Side-chain changes in a minibinder against cyclic pyranopterin monophosphate synthase

The starting design was a 64-residue helical minibinder, modelled with its first and third helices against cyclic pyranopterin monophosphate synthase from a Planctomycetota bacterium. Every structure and effect described here was computed, and none was measured.

Target sequence: MARTPDRKRALSHVERSKHGDGANTRSRMVDVGGKSPTERKATARASVRFPSPVVSALFAGRGPKGAITEIARAAGLLAAKRTAELIPMCHPLALSHLEILFRPRGERRIEVTCTAACVGPTGVEMEAMVGASVAALTIYDMTKALDHGIAIEEVELLEKRGGKSGVWRRRARRRAP

Starting binder sequence: DDEFEEAKKLLRKVTDGIFSGDPREAIKELAKLVKKLRKKSGDDSDIIIQQMIRYMKALLELFR

Computed backbone of the complex, before any changes:
């Protein structure tokens, strides 16, 4: 591997910022266009945390509160389909599957997952991430009058599959329950 | 509250239509129902219900 001894300033992939080089790497990977269409799938999550134990009361199935998750689902699905309008390096994709689910995690959290799939030249991890994030933001916005301490936490890719890199899964950091 | 249960079903039909179908009929039905919900949710100060009605109206504008 050639280290170019270019001018200190202009060209170094410059060890001055070891971790900053990631942005350039991502740009170069996007420029590799022309990849063959393959099946691509990704699942991401976001967690909404409430300071008070309100999850069962807000997300019980019947009545007005039951609509909270359907509204958040609609917002997340729309955002995922429009990811290319939001994330500059993402290209429009024809999604073949898009699913948003809500799971209570104790009395103070609701976990949002978004699974996206397509047959296409690039992965769908950003669509999954955007879908989960916007659904979580919609829950925040609908419930913020209860408490301004509500937070969205742990926006993470959980799994991706397809393309040349195959399958990636987030390692379980979770202890036994 | 049967009206909100119907709204949930219509929201699901609309979002399914975005992805794989034609949502226009479900949008029309949801618009009627949102109008009815606005009339029935009087001065009750349940802020969560008011936010949900506002959000359904906003979603209808995006689908128009």
């Amino acid at each position: 591997m050639a280290r170019t001894p270019d001018r200190k300033r202009a060209l170094s992939h410059v060890e001055r910022s070891k971790h900053g080089d990631g942005a350039n790497t991502r740009s170069r990977m996007v420029d590799v266009g022309g990849k063959s269409p393959t099946e691509r799938k990704a699942t991401a999550r976001a967690s909404v945390r409430f300071p008070s134990p309100v999850v069962s009361a807000l997300f019980a199935g019947r009545g007005p509160k039951g609509a909270i998750t359907e509204i958040a689902r609609a917002a997340g699905l729309l955002a995922a389909k429009r990811t290319a309008e939001l994330i500059p390096m993402c290209h429009p994709l024809a999604l073949s599957h898009l699913e948003i689910l809500f799971r209570p995690r104790g009395e103070r959290r609701i976990e949002v997952t978004c699974t996206a799939a397509c047959v296409g030249p690039t992965g769908v991890e950003m669509e999954a991430m955007v879908g989960a994030s916007v659904a979580a933001l919609t829950i925040y916005d609908m419930t913020k009058a209860l408490d301004h301490g509500i937070a969205i936490e742990e926006v993470e890719l959980l799994e991706k599959r397809g393309g040349k890199s195959g399958v990636w899964r987030r390692r379980a950091r979770r202890r036994a329950p | 509250d049967d009206e909100f249960e119907e709204a949930k079903k219509l929201l699901r039909k609309v979002t399914d239509g975005i992805f794989s179908g034609d949502p226009r009929e479900a949008i029309k039905e949801l618009a009627k129902l949102v109008k009815k919900l606005r009339k029935k949710s009087g001065d009750d100060s349940d802020i969560i219900i008011q936010q949900m009605i506002r959000y359904m109206k906003a979603l209808l504008e995006l689908f128009r």

Positions are the binder's unless assigned to the target, and the residues they touch are always the target's. The first helix, with contacts from Phe4 to Phe19, ran along the target's largely helical stretch from Pro64 to Lys81. The third, with contacts from Ile47 to Phe63, met that stretch and the target's Thr138 to Leu146. Each mutant was made from, and compared with, the best design so far, called the template.

The first mutant was Phe4→Gln/Tyr55→Phe. Phe4 lay against Pro64, while Tyr55 touched Ile71, Thr138 and Met142 and hydrogen-bonded to Asp141. The pair was predicted to destabilize the complex, and no reliable binding position emerged. Losing the ring against proline may have been costly, though the two changes could not be separated.

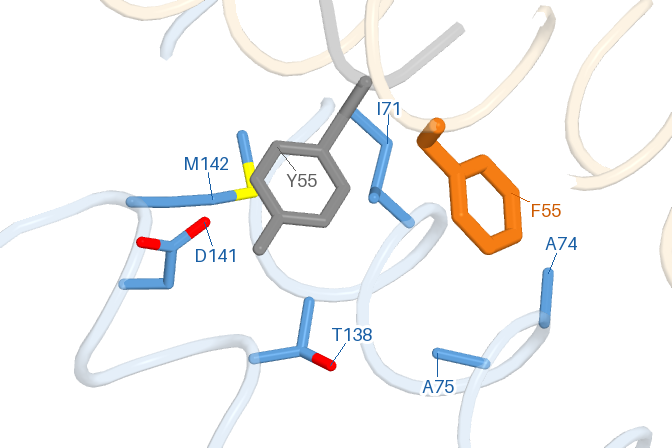
Tyr55→Phe near the target's Ile71, Asp141 and Met142, with the old side chain gray, the new one orange and target residues blue. Dashes in these pictures mark polar contacts in a single prediction; the text goes by what most predictions agree on, which may be fewer bonds.

In Phe19→Met/Met56→Phe, the original Phe19 covered Leu95 through Leu98, and Met56 rested on Ile71. This mutant ranked worse. Its placement was uncertain, so its contacts could not be read, but a rigid ring may have fitted against Ile71 less easily than flexible methionine.

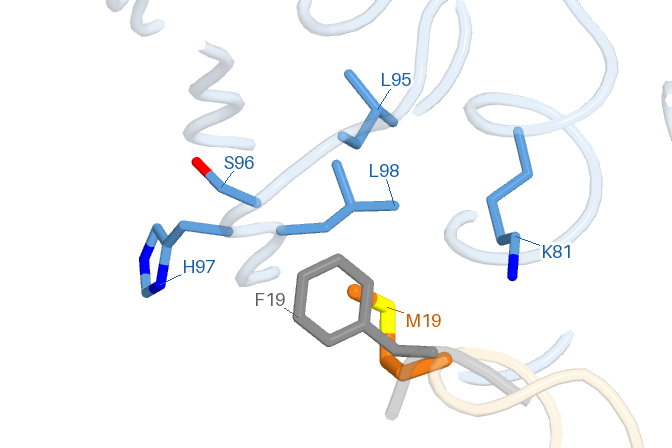
Phe19→Met beside the target's Leu95, Ser96, His97 and Leu98.

Thr15→Gln/Met52→Glu altered both helices. Thr15 hydrogen-bonded to Arg73 and touched Ala74 and Leu77; Met52 nestled among Pro64, Lys65, Ala67, Ile68, Ile71 and Met142. The calculation disfavored the pair and found no convincing arrangement. Putting a charge into the mostly nonpolar surroundings of position 52 was a plausible cause.

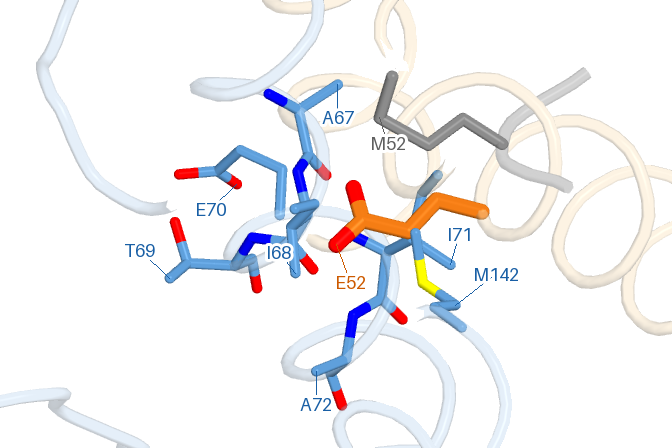
Met52→Glu, overlaid on the template's pose, near the target's Ala67, Ile68, Ile71 and Met142.

Thr15→Met/Ile18→Asp replaced the same threonine along with Ile18, which touched Leu78 and Lys81 and made a backbone hydrogen bond to the latter. The mutant was predicted to bind worse and could not be placed reliably. Aspartate would have offered Leu78 little nonpolar surface, and methionine may have been too long for position 15.

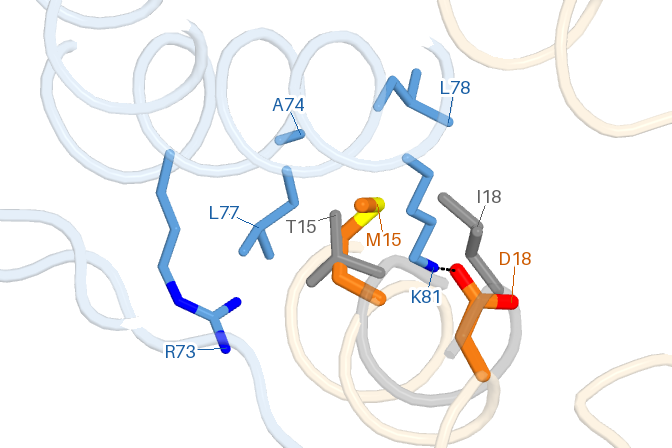
Thr15→Met/Ile18→Asp with the target's Arg73, Leu77, Leu78 and Lys81.

Glu5→Asp/Leu11→Ala shortened two side chains in the first helix. Glu5 lay on Arg62 and hydrogen-bonded to the Gly63 backbone, and Leu11 leaned on Glu70. The modelled interaction got weaker, with no well-defined geometry. Alanine probably could not fill the space left by leucine, and aspartate is less favorable in a helix than glutamate.

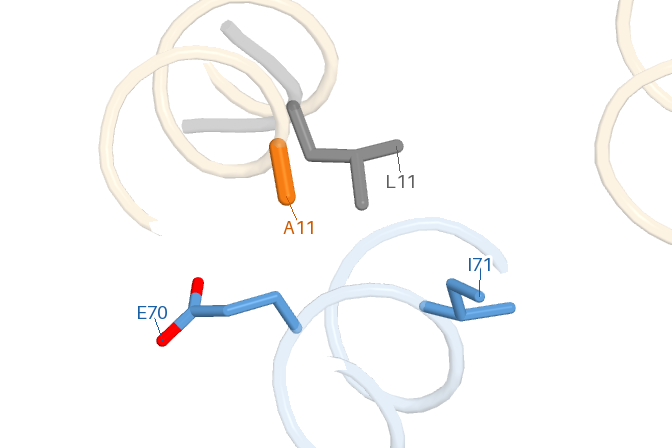
Leu11→Ala next to the target's Glu70 and Ile71.

Lys8→Trp/Tyr55→Leu exchanged the tyrosine near Asp141 and a lysine that lay across Gly66, Ala67 and Glu70, hydrogen-bonding to the Gly61 backbone. It ranked worse, and its orientation was unresolved. Tryptophan may have been too bulky there, and it removed a positive charge near the target's Glu70.

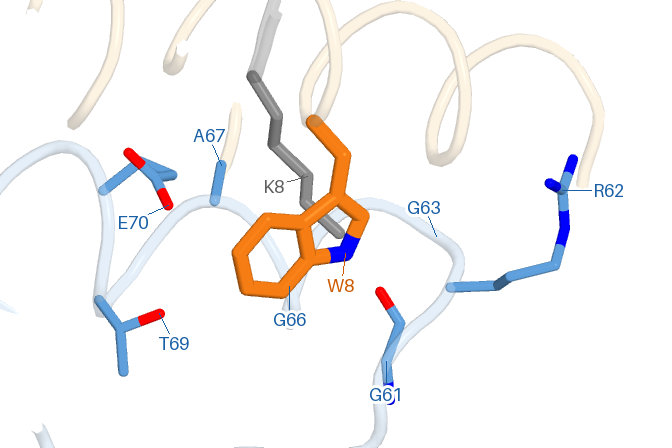
Lys8→Trp, superimposed on the template's pose, near the target's Gly61, Gly66, Ala67 and Glu70.

Thr15→Gln/Ile18→Phe enlarged the residues facing Arg73, Leu77, Leu78 and Lys81. This was disfavored by the calculation, without a trustworthy model of the complex. Every longer replacement for Thr15 had accompanied a setback, suggesting limited room, although none was tested alone.

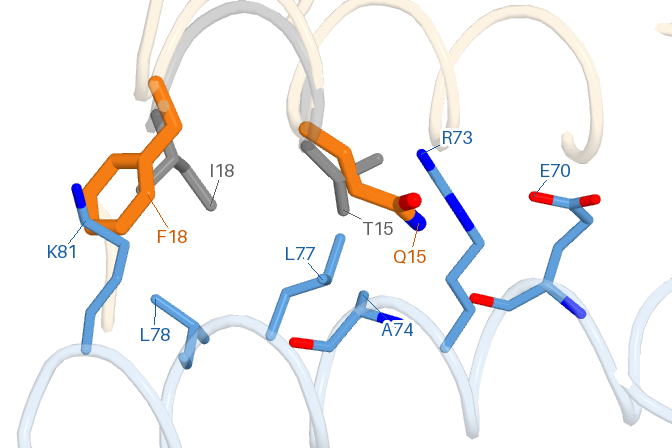
Thr15→Gln/Ile18→Phe, laid onto the template's pose, facing the target's Arg73, Leu77, Leu78 and Lys81.

Glu5→Met/Phe63→Tyr changed opposite ends of the interface, where Glu5 met Arg62 and Gly63 and Phe63 lay against Leu78. The mutant was predicted to destabilize the complex. No dependable contacts were available to explain this, though the added hydroxyl may have suited a leucine neighbor poorly.

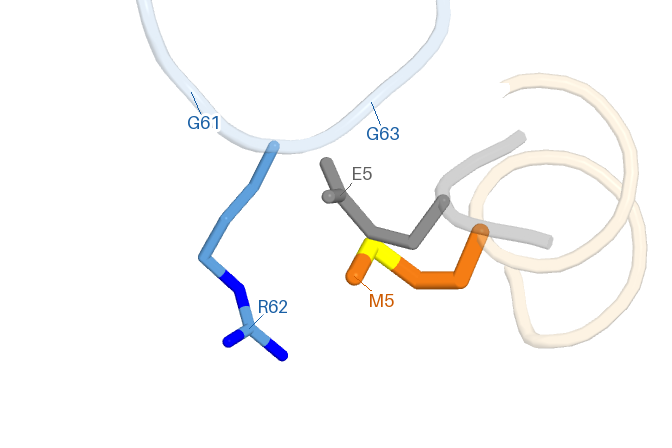
Glu5→Met beside the target's Gly61, Arg62 and Gly63.

Glu5→Ile/Asp16→Gly removed the glutamate beside Arg62 and an aspartate that formed a salt bridge with Arg73. Predicted binding was worse, and the binder found no settled position. Less attraction to these arginines could have contributed, as could glycine's tendency to loosen a helix.

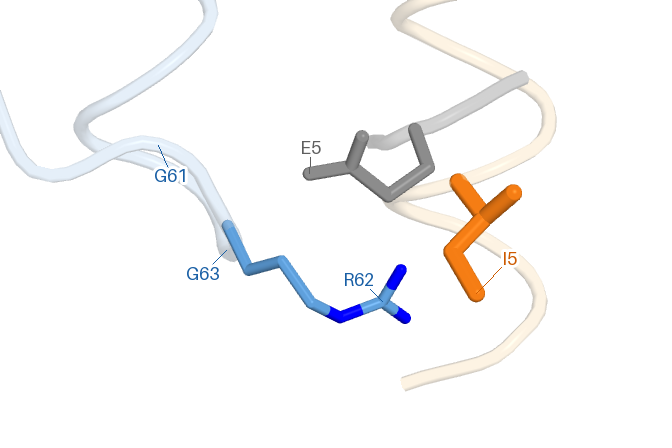
Glu5→Ile, overlaid on the template's pose, near the target's Gly61, Arg62 and Gly63.

Phe19→Trp/Leu62→Gln changed the ring over Leu95 through Leu98 and a third-helix leucine that only grazed Leu78 and Arg82. The pair was predicted to stabilize the complex and became the template. Trp19 touched Ser96 and Leu98, while Gln62 lay against Leu78 and hydrogen-bonded to Arg82, including through backbone. Elsewhere, Gln51 reached Met142, Met52 left Pro64, and the hydrogen bonds from Glu5 to Gly63 and Ile18 to Lys81 disappeared. An amide suits an arginine neighbor and may explain the gain, but tryptophan's share was unknown.

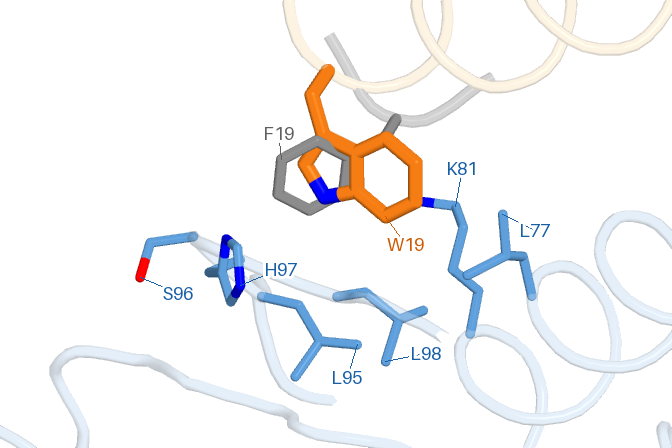
Phe19→Trp with the target's Leu77, Lys81, Ser96 and Leu98.

Ile47→Trp/Leu59→Ile was made on this new template, where Ile47 touched Ala145 and Leu59 covered Ile71, Ala74 and Ala75. It ranked worse and gave no credible docking. Tryptophan's bulk, or isoleucine's branch close to the backbone, may have disturbed the third helix's fit.

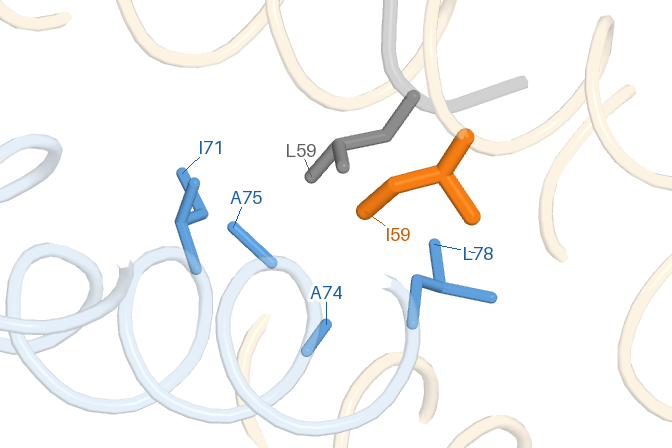
Leu59→Ile opposite the target's Ile71, Ala74, Ala75 and Leu78.

Arg12→Asp/Ile48→Val replaced an arginine that formed a salt bridge with Glu70, though close to the like-charged Arg73, and an isoleucine touching Lys65, Thr143 and Leu146. The modelled interaction got much weaker and had no clear geometry. Aspartate would have turned attraction to Glu70 into repulsion, while valine would have filled less space beside Leu146.

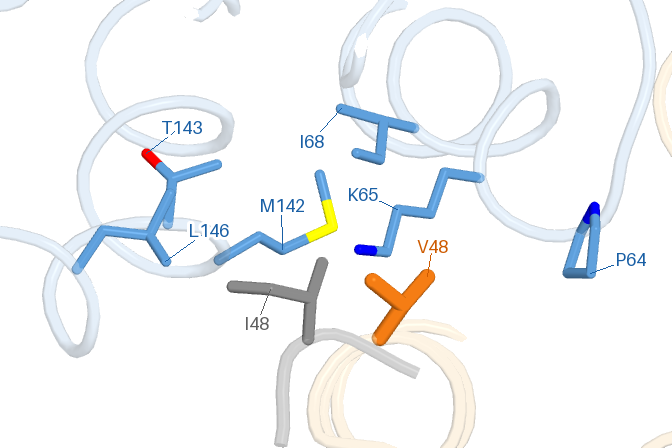
Ile48→Val, placed on the template's pose, near the target's Lys65, Thr143 and Leu146.

Lys8→Gln/Leu59→Ser put neutral polar residues where lysine lay along Gly66, Ala67 and Glu70 and leucine covered Ile71, Ala74 and Ala75. The calculation strongly disfavored this mutant and left its position uncertain. Serine probably covered that nonpolar patch poorly, and losing lysine's charge may have added to the cost.

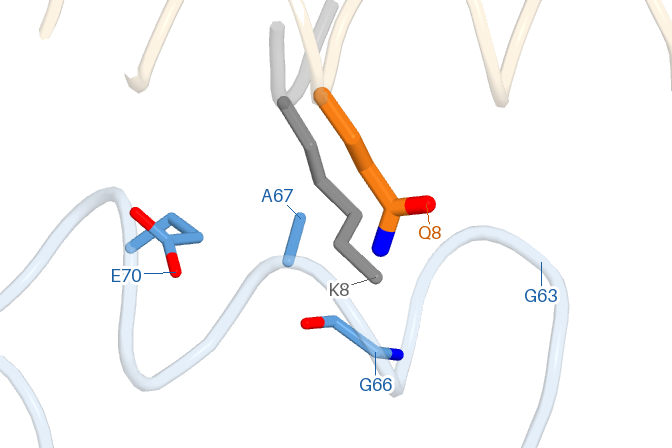
Lys8→Gln beside the target's Gly66, Ala67 and Glu70.

Trp19→Leu/Tyr55→Ala removed two aromatic rings. Trp19 touched Ser96 and Leu98; Tyr55 still met Ile71, Thr138 and Met142 and hydrogen-bonded to Asp141. The mutant was predicted to bind far better and became the template. Leu19 lay against Leu77 and Leu98, and Ala55 touched only Met142. Ile18 gained Leu77 and traded its packing on Lys81 for the earlier backbone hydrogen bond, while Ile48 reached Leu58. Thr15 left Ala74, and Leu59 left Ile71. Smaller side chains may have let the helices settle more comfortably. Neither change could be credited alone, but the hydrogen bond to Asp141 was evidently dispensable.

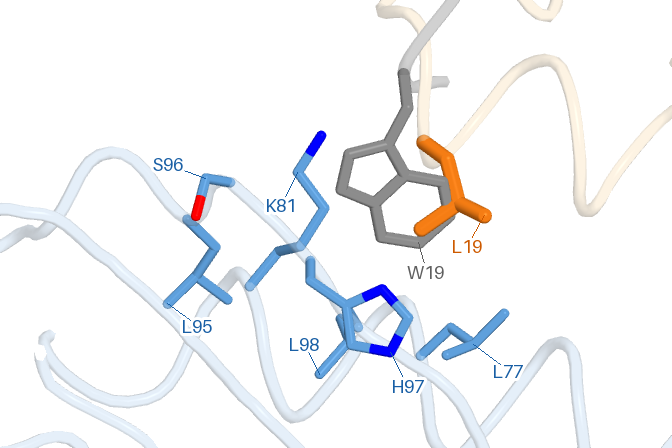
Trp19→Leu near the target's Leu77, Lys81 and Leu98.

Lys8→Ile/Met56→Leu came next. In the template, Lys8 hydrogen-bonded to the Gly61 backbone and touched Gly66, Ala67 and Glu70, while Met56 rested on Ile71. The mutant ranked worse. Ile8 kept only Gly66 and Ala67, and Leu56 kept Ile71. Although Ile48 picked up Ile68 and Met52 regained Pro64, this packing apparently did not make up for losing lysine's charge and reach.

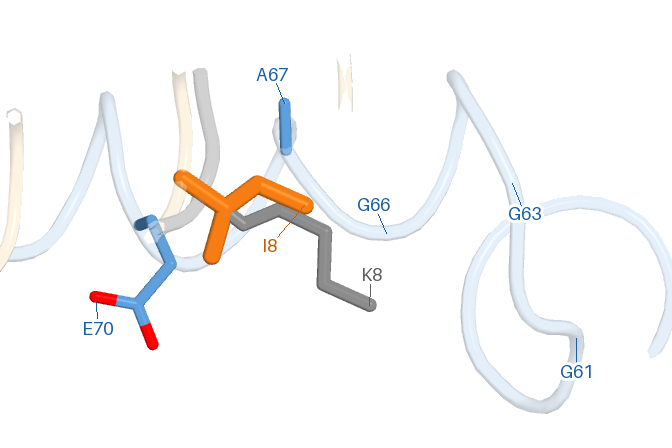
Lys8→Ile with the target's Gly61, Gly66, Ala67 and Glu70.

Leu11→Glu/Phe63→Leu changed a leucine lying on Glu70 and Ile71 and the ring against Leu78. It was predicted to destabilize the complex greatly, and no reliable arrangement remained. A carboxylate between the target's glutamate and isoleucine would have suited neither, making position 11 the likelier cause.

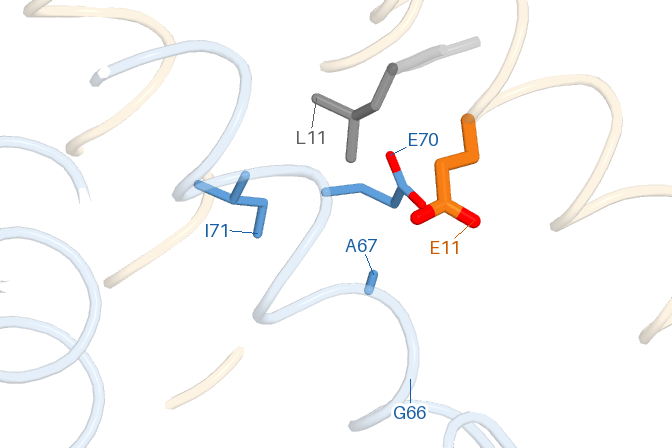
Leu11→Glu, superimposed on the template's pose, facing the target's Glu70 and Ile71.

Thr15→Ser/Glu61→Ala trimmed a threonine that now touched only Leu77 and a third-helix glutamate with no consistent target contact. The calculation favored the pair, and both changes were kept. Ser15 merely brushed Arg73, Ala74 and Leu77, Ala61 still had no steady partner, and Leu19 gained a backbone hydrogen bond to Lys81. Serine may have eased crowding and alanine may have steadied its helix, but the contacts did not settle the question.

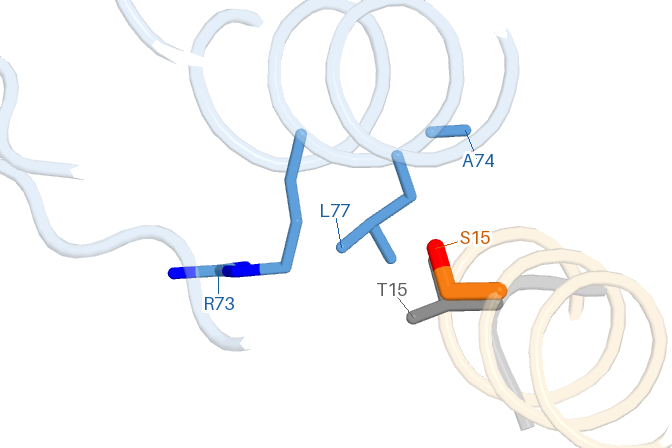
Thr15→Ser opposite the target's Arg73, Ala74 and Leu77.

This mutant was the best design overall. It carried Thr15→Ser/Phe19→Leu/Tyr55→Ala/Glu61→Ala/Leu62→Gln, ranked far better than the start and had a confidently predicted interface.

Final binder sequence: DDEFEEAKKLLRKVSDGILSGDPREAIKELAKLVKKLRKKSGDDSDIIIQQMIRAMKALLAQFR

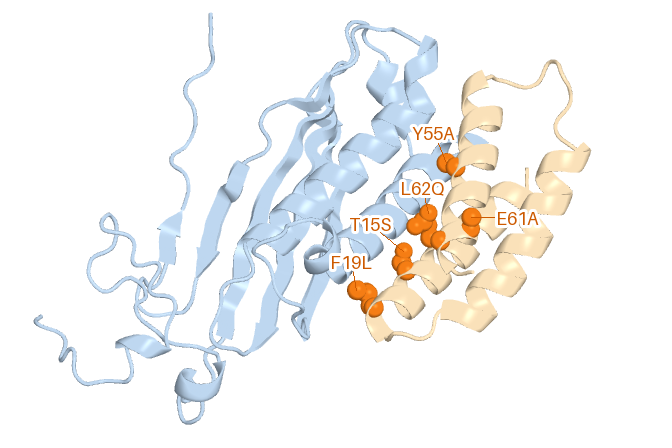
The whole final complex, with the target pale blue, the binder pale orange and side chains that differ from the start as orange spheres.

Because changes came in pairs, the preferences at single positions remained inferences. The predictions favored a nonpolar core: Leu11, Met52 and Met56 around the target's Ile71, Ile48 by Leu58 and Leu146, Leu59 on Ala74, and Ile18 and Phe63 on Leu78. Leucine at 19 suited the target's Leu77 and Leu98, and Phe4 and Ile49 covered Pro64. Small residues were favored at 15 and 55.

Around this core, the predictions favored polar residues with matching partners on the target: Lys8 reaching the Gly61 backbone, Arg12 paired with Glu70, Asp46 with Lys65, and Gln62 hydrogen-bonded to Arg82. They argued for avoiding acidic residues at 11, 12, 18 and 52, longer side chains at 15, a small polar residue at 59, and loss of the lysine at 8.